# A nanobody against an Alicyclobacillus helix-turn-helix protein

A helical phenylalanine was the only aromatic residue at the binding site on this target, a helix-turn-helix protein from Alicyclobacillus. The binder was a 126-residue nanobody. All structures and binding changes came from computer predictions of the interface, and none was measured.

Target sequence: MKLSLNVPVVKQFMQKKGWNERDLARHMGISYTTVYRAMRGQRGVGGLFVKKLMCVVGGDLALDDVVIDVTLLPGGNEIQDKG

Starting nanobody: QVQLVESGGGLVQPGGSLRLSCAASGSISNDKGMGWYRQAPGKQRELVAHIVGRRLTNYADSVKGRFTISRDNAKNTVYLQMNSLKPEDTAVYYCNEGPADIKEAIRLGGSEYYSWGQGTQVTVSS

Predicted complex (target, then binder):
């Protein structure tokens, strides 16, 4: 199973918290670079990343809200943006 | 683009309650938000409630504590529970599948680029 981050949804969670990507990394206990790359589609997300993210989002989002199974997408290769 | 049909409006006395429904013709995208908007005569359409994912909600200050947005993904339906209604809640209410970002969803209220439905009239009058 190959997972990518559901970036629009995670961004809205961050906005509700008033968090930037560094804040998200701090609360997840991972490096800023790991969050930076995941938020830009430059890497997939593994089980540990997802576990840490689920701990942070609590009941606001379910697992299937925060990840996309890229094997189910047409083409399966979309890069969201670089901005 | 999913088609959306609003229902559940009506005439109600101040302090009353209504529940609006937004039925989608197809699957709602999991990377988008669903919003309830309202437009009173002579006013711009404004976002009153927004939901992303399971429970990530935002409300206009004027409706906080009185309105609750929810979704039932199995039924492809979004609801707006409106309690403690006031005359200033009188408007046509519309739902939309739009941006997950709340600031973009707020800006959408003034946009002609999205396909708005007929809406459902809510009238709060004694």
């Amino acid at each position: 199973m190959k997972l990518s981050l559901n970036v629009p949804v995670v961004k809205q969670f961050m906005q509700k918290k008033g968090w930037n990507e560094r804040d998200l990394a701090r609360h997840m206990g991972i490096s800023y670079t790991t969050v930076y790359r995941a938020m830009r589609g430059q890497r997939g997300v593994g089980g540990l990343f997802v576990k840490k993210l689920m701990c942070v989002v609590g009941g606001d989002l379910a697992l299937d809200d925060v990840v996309i199974d890229v094997t189910l997408l047409p083409g399966g290769n979309e890069i969201q943006d670089k901005g | 683009q999913v088609q959306l049909v609003e229902s559940g409006g009506g005439l109600v006395q101040p302090g009353g309650s209504l529940r609006l429904s937004c039925a989608a013709s197809g699957s709602i995208s999991n990377d988008k938000g669903m919003g309830w908007y309202r437009q009173a005569p002579g006013k711009q359409r404004e976002l009153v409630a927004h939901i992303v994912g399971r429970r990530l909600t935002n409300y206009a200050d004027s409706v906080k504590g009185r309105f609750t947005i929810s979704r039932d993904n199995a039924k492809n339906t979004v609801y707006l529970q409106m309690n403690s209604l006031k005359p200033e809640d009188t408007a046509v209410y519309y739902c939309n599948e739009g941006p997950a970002d709340i600031k973009e969803a707020i800006r959408l209220g003034g946009s002609e680029y999205y396909s708005w439905g007929q809406g459902t009239q809510v009238t709060v009058s004694s």

Numbering runs sequentially along each chain, without an antibody scheme. Each candidate was built from and compared with the parent sequence, the best design up to that point. Its swaps were kept only if it improved on that parent.

## D31T/V52S/A100L

The binder's D31 (CDR1) grazed target N6, P8 and V9, V52 (CDR2) rested against V9 and Q12, and A100 (CDR3) lay on P8. After these swaps, the binder showed a large loss in predicted affinity. No reliable pose emerged. Serine may have given up nonpolar contact, or leucine may have crowded the proline.

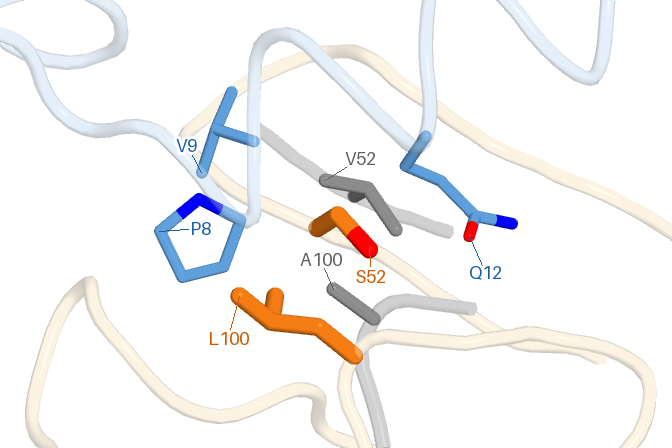
A100L and V52S are shown near P8, V9 and Q12, with old side chains gray, new ones orange and target residues blue. Each close-up shows one of several predicted models, with close polar atoms joined by dashes; the text goes by what most predictions agree on, which may be fewer bonds.

## N30L/A100N/I102Y

The binder's N30 hydrogen-bonded through its backbone to target N6 and also bonded to the D64 backbone. A100 covered P8, while I102 touched Q12 and Q15, its backbone bonding to Q12. The combination seemed strongly unfavorable to predicted binding, and its placement was uncertain. Leucine could not have replaced asparagine's side-chain hydrogen bond, one possible cause.

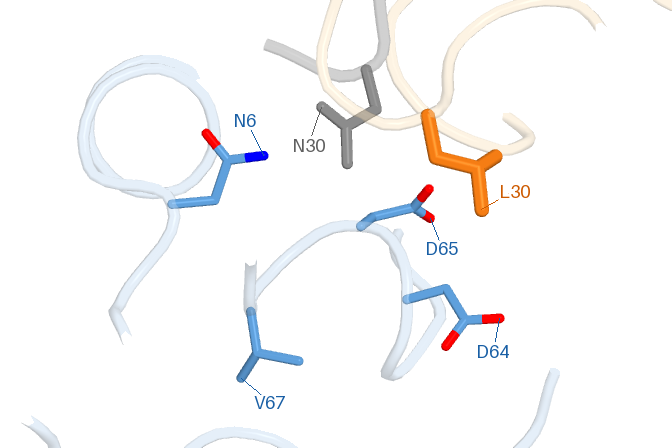
N30L is shown beside target N6, D64 and D65.

## D31I/R54G/Y113D

The binder's D31 skimmed target N6, P8 and V9, the R54 backbone bonded to D65, and Y113 had no lasting contact. This variant was the weaker predicted binder and lacked a dependable pose. Glycine may have loosened the CDR2 backbone.

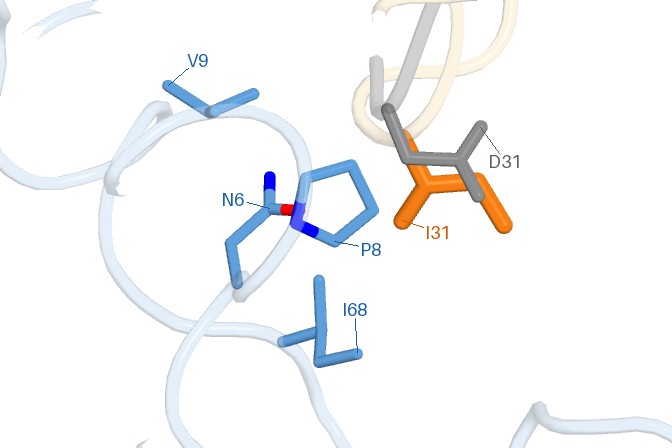
D31I is shown near target N6, P8, V9 and I68.

## R55Q/A100V/D101E

The binder's R55 shared a backbone hydrogen bond with target D60, A100 sat on P8, and D101 brushed Q12 and Q15. Together, the swaps tended to worsen modelled binding. The pose was unresolved, though losing a positive charge near D60 or adding bulk over P8 could have mattered.

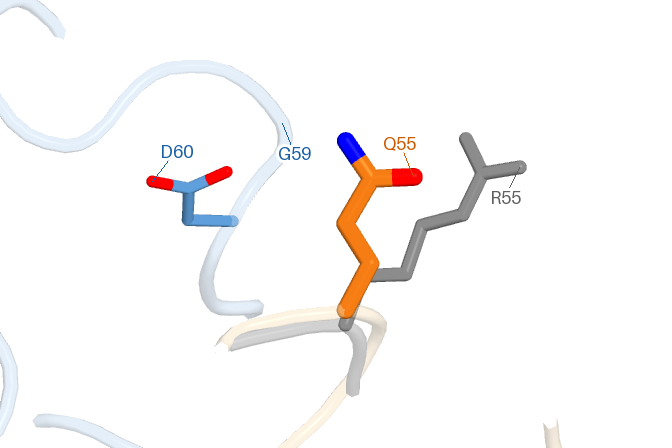
R55Q is shown beside target G59 and D60.

## V52W/N58H

The binder's V52 leaned on target V9 and Q12, and N58 lightly touched Q12 and K16. With these swaps, predicted binding went down sharply, and no convincing complex formed. Tryptophan may have been too large for the space against the helix.

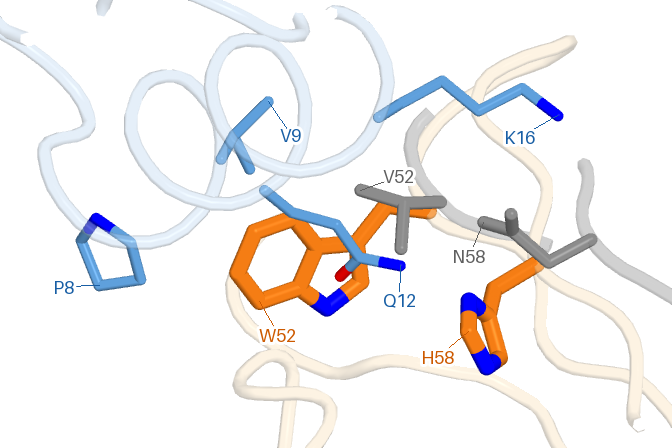
V52W and N58H are shown near target V9, Q12 and K16.

## D31M/G53N/T57D

The binder's D31 lay at the edge of target N6, P8 and V9, G53 skirted L61 and D65, and the T57 backbone bonded to K16. With the swaps in place, computed binding was much weaker than for the parent sequence. The pose was unreliable. A side chain at 53 might have crowded the target or strained CDR2.

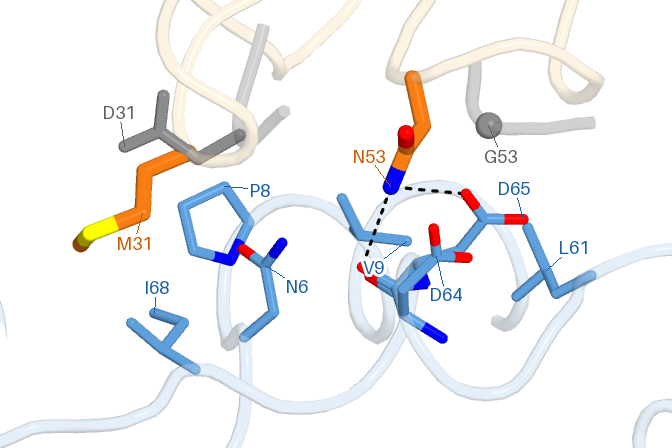
D31M and G53N are shown near target N6, V9, L61 and D65.

## R54L/D101P/I102T

The binder's R54 and I102 made backbone hydrogen bonds to target D65 and Q12, respectively, and D101 only grazed Q12 and Q15. The candidate showed a steep loss in predicted affinity and could not be placed reliably. Leucine removed a positive charge near acidic residues, while proline may have distorted CDR3.

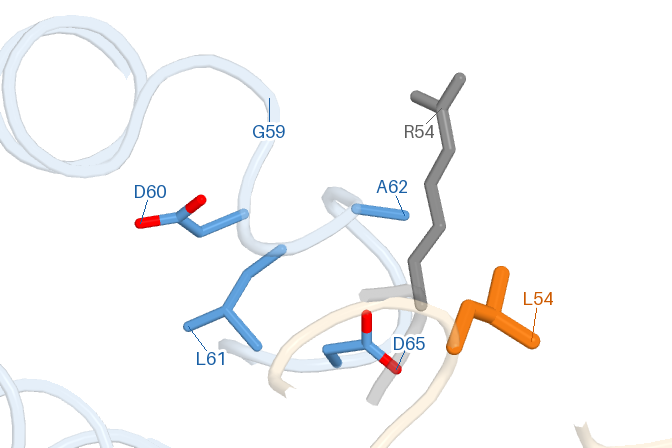
R54L is shown beside target D60, L61, A62 and D65.

## A100W/I102L/K103D

In the binder's CDR3, A100 met target P8, I102 lay against Q12 and Q15, and K103 just reached Q15. These swaps appeared highly unfavorable to modelled binding, leaving no credible pose. Tryptophan in place of a methyl group may have pushed the loop off the helix.

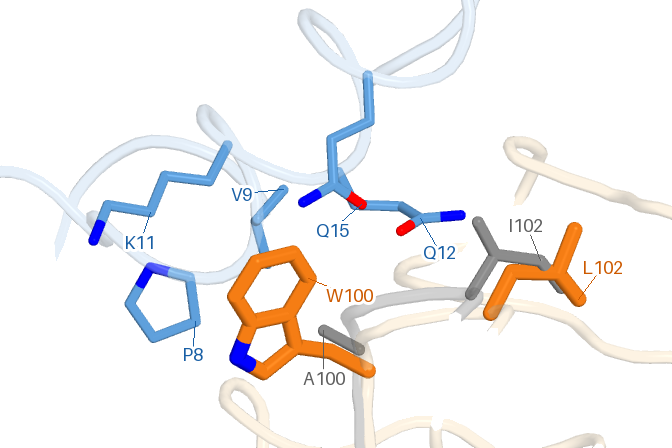
A100W and I102L are shown near target P8, Q12 and Q15.

## L56F/D101R/I102L

The binder's L56 nestled among target Q12, F13, K16, D60 and L61. D101 made faint contact with Q12 and Q15, and I102 touched both more firmly. The variant was by far the weaker predicted binder, with no settled pose. A rigid ring may not have fitted the leucine's niche.

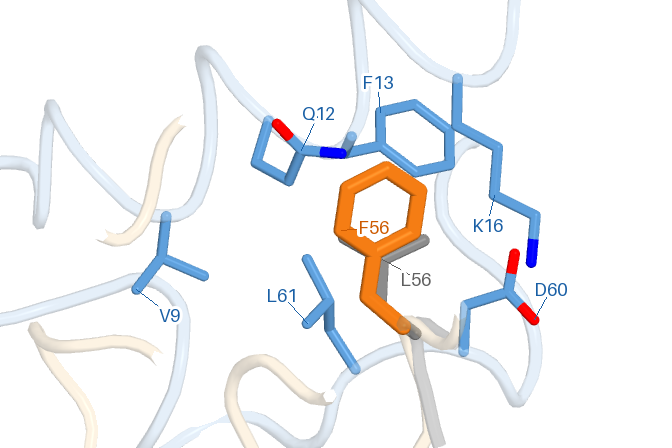
L56F, laid onto the parent's pose, is shown among target Q12, F13, K16 and L61.

## R54K/R55K/N58S

The backbones of binder R54 and R55 bonded to target D65 and D60, respectively, while N58 brushed Q12 and K16. The swaps improved predicted binding, and this candidate became the parent sequence.

Both backbone bonds survived. K54 now also lay against L61 and A62, and K55 against D60, whereas S58 remained peripheral. Slimmer lysines probably settled closer to this acidic loop while keeping the positive charge, although no swap was tested alone.

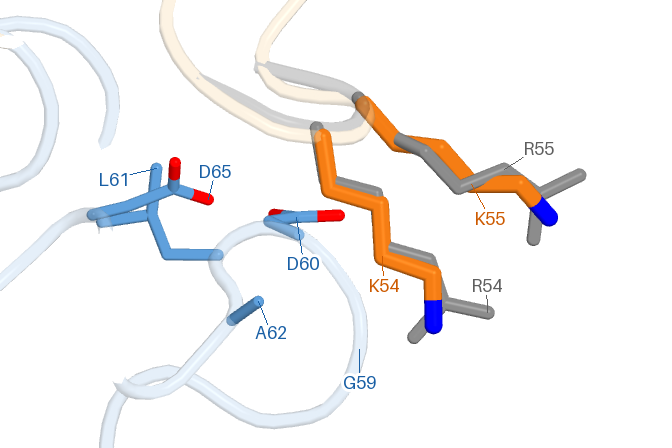
R54K and R55K are shown along target D60, L61, A62 and D65.

## D31R/I102E/K103S

The binder's D31 still only skimmed target N6, P8 and V9. In this parent, I102 touched and backbone-bonded to Q12, and K103 rested on Q15. Modelled binding went up, and all three swaps were carried forward.

R31 reached P8 and I68. E102 kept the backbone bond but lost the close packing, S103 largely let go of Q15, and S58 gained a hydrogen bond to K16. Arginine's reach and the new bond may have outweighed the contact given up in CDR3.

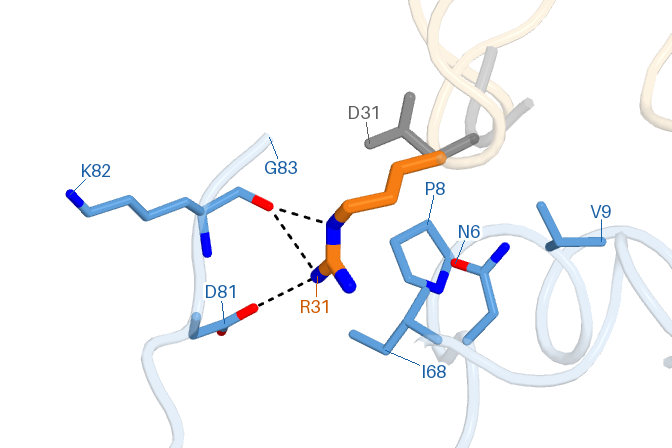
D31R is shown near target N6, P8, V9 and I68.

## R31Y/L56V/D101K

The binder's R31 lay across target P8 and I68, and D101 grazed Q12 and Q15. L56 filled the niche by F13 and now shared a backbone bond with D60. With these swaps, predicted binding was far weaker than for the parent sequence, and the pose was doubtful. Valine may have been too short for the niche.

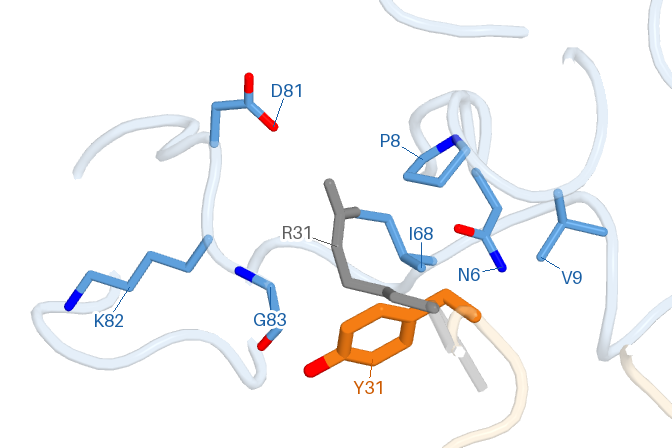
R31Y, laid onto the parent's pose, is shown near target P8, V9 and I68.

## L56V/S58D

The binder's L56 sat between target F13 and L61, and S58 hydrogen-bonded to K16. The candidate showed a large drop in computed affinity and had no trustworthy pose. Aspartate might have paired with K16, but any such benefit failed to rescue the combination, again casting suspicion on valine.

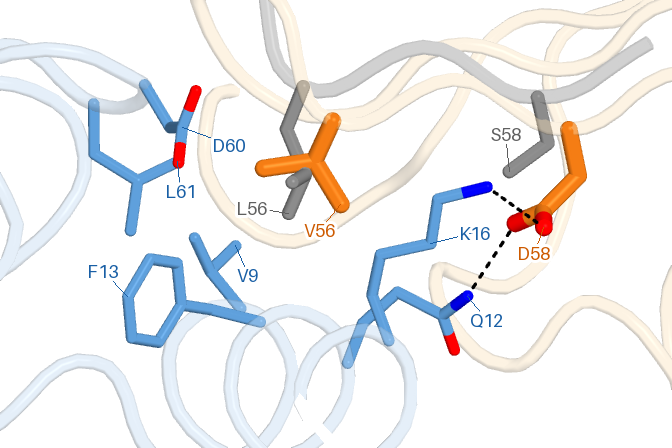
L56V and S58D are shown near target F13, K16, D60 and L61.

## D101S/S103K

The binder's D101 brushed target Q12 and Q15, and S103 made only slight contact with Q15. This pair seemed favorable to predicted binding and entered the parent sequence.

The restored K103 lay against Q15 again, while S101 stayed marginal. Lysine's longer chain probably helped, and removing an acid next to E102 may also have eased repulsion within CDR3.

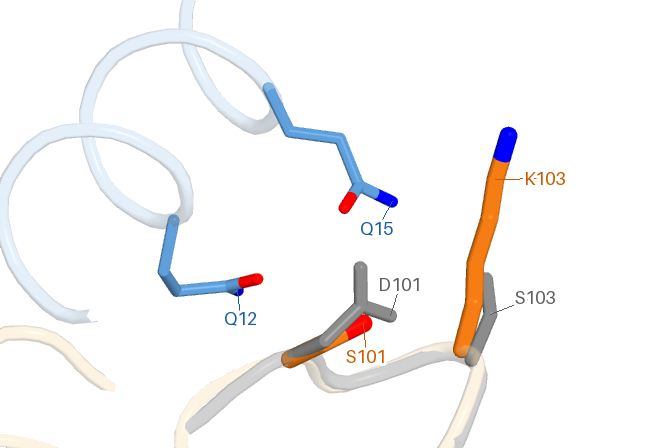
D101S and S103K are shown beside target Q12 and Q15.

## S101G/E102L

The binder's S101 lightly touched target Q12 and Q15, and the E102 backbone bonded to Q12. The variant was the weaker predicted binder.

L102 kept that bond and G101 still grazed Q12, but the S58 bond to K16 and the K103 contact with Q15 disappeared. Losses at unchanged positions suggested that the loops had shifted, perhaps through glycine's flexibility.

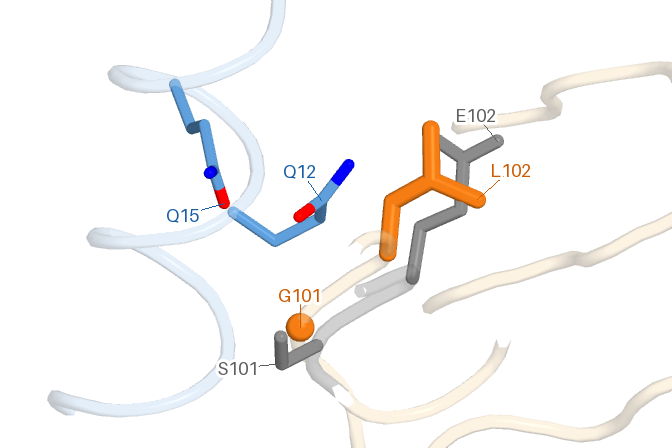
S101G and E102L are shown beside target Q12 and Q15.

## R31F/T57Y

In this parent, binder R31 rested on target I68, and the T57 backbone bonded to K16. The two aromatic swaps greatly worsened modelled binding. Without a reliable pose, contacts could not explain the loss, though either ring might have fitted poorly.

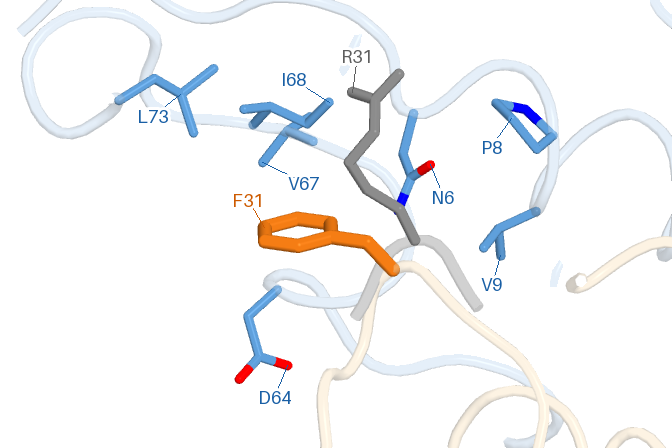
R31F is shown near target N6, P8 and I68.

## G53Y/E102L/K103I

The binder's G53 passed close to target L61 and D65, E102 backbone-bonded to Q12, and K103 lay on Q15. Predicted binding fell steeply, and no clear pose remained. As with asparagine earlier, there may have been no room for a side chain at 53.

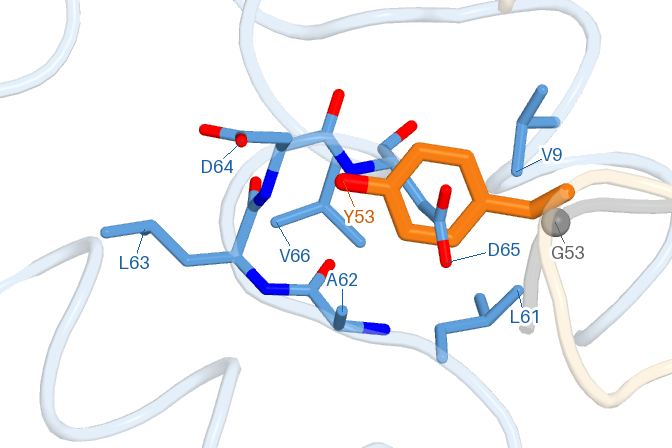
G53Y, laid onto the parent's pose, is shown near target L61, D64 and D65.

## L56W/T57A/E102Q

The binder's L56 occupied the niche beside target F13, while the T57 and E102 backbones bonded to K16 and Q12, respectively. With these swaps, expected binding was much weaker than for the parent sequence. The complex was poorly defined, and tryptophan plausibly overfilled the niche.

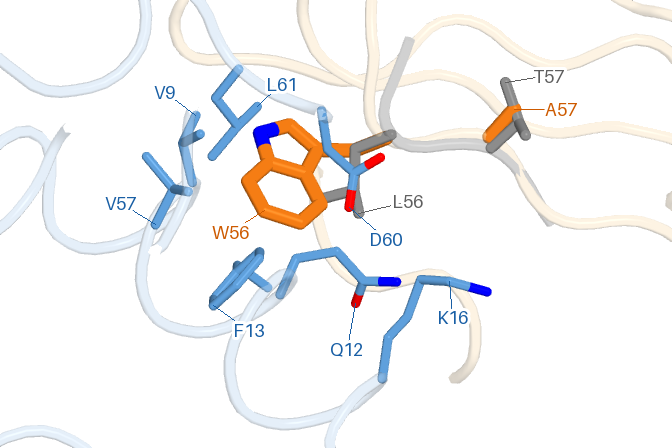
L56W and T57A, laid onto the parent's pose, are shown near target F13, K16 and L61.

## N30S/L56N

The binder's N30 bonded to target N6 and the D64 backbone, and L56 lay against F13, L61 and their neighbors. The candidate showed a severe loss in predicted affinity, with no dependable placement. Serine may have fallen short of D64, and asparagine put a polar amide where leucine had supplied nonpolar contact.

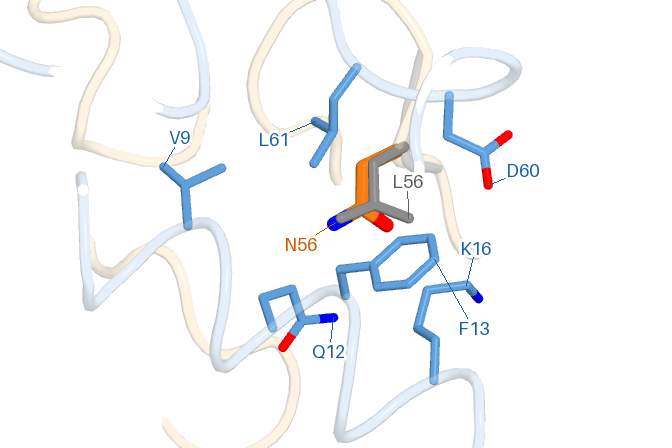
L56N, laid onto the parent's pose, is shown among target F13, K16, D60 and L61.

## The resulting design

The best design was the one produced by D101S/S103K, and it differed from the start by D31R/R54K/R55K/N58S/D101S/I102E. Its predicted binding was far better than the starting nanobody's, and its interface was modelled with confidence.

Final nanobody: QVQLVESGGGLVQPGGSLRLSCAASGSISNRKGMGWYRQAPGKQRELVAHIVGKKLTSYADSVKGRFTISRDNAKNTVYLQMNSLKPEDTAVYYCNEGPASEKEAIRLGGSEYYSWGQGTQVTVSS

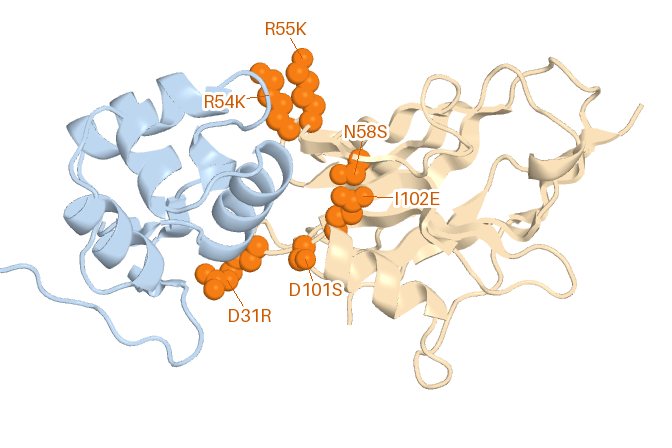
The final complex is shown with the target pale blue, the binder pale orange and side chains that differ from the start as orange spheres.

## What the target wanted

The predictions favored an interface centered on CDR2, with binder L56 against target F13 and L61. Every candidate with a shorter, aromatic or polar replacement there fared much worse. Around it, they favored lysines at 54 and 55 along the target's D60–D65 loop, and T57 and S58 bonding to K16. V52 against V9 and a bare glycine at 53 completed the loop.

On the flanks, they favored binder N30 bonding to target N6 and D64, and a long, basic R31 reaching I68. CDR3 did best with a small A100 over P8, serine at 101, glutamate at 102 with its backbone bonded to Q12, and K103 against Q15.

Because swaps always came in groups, the case against any single one remained an inference. The predictions argued for avoiding added bulk at 52, 53 and 100, loss of positive charge at 54 and 55, and aromatic rings at 31, 56 and 57.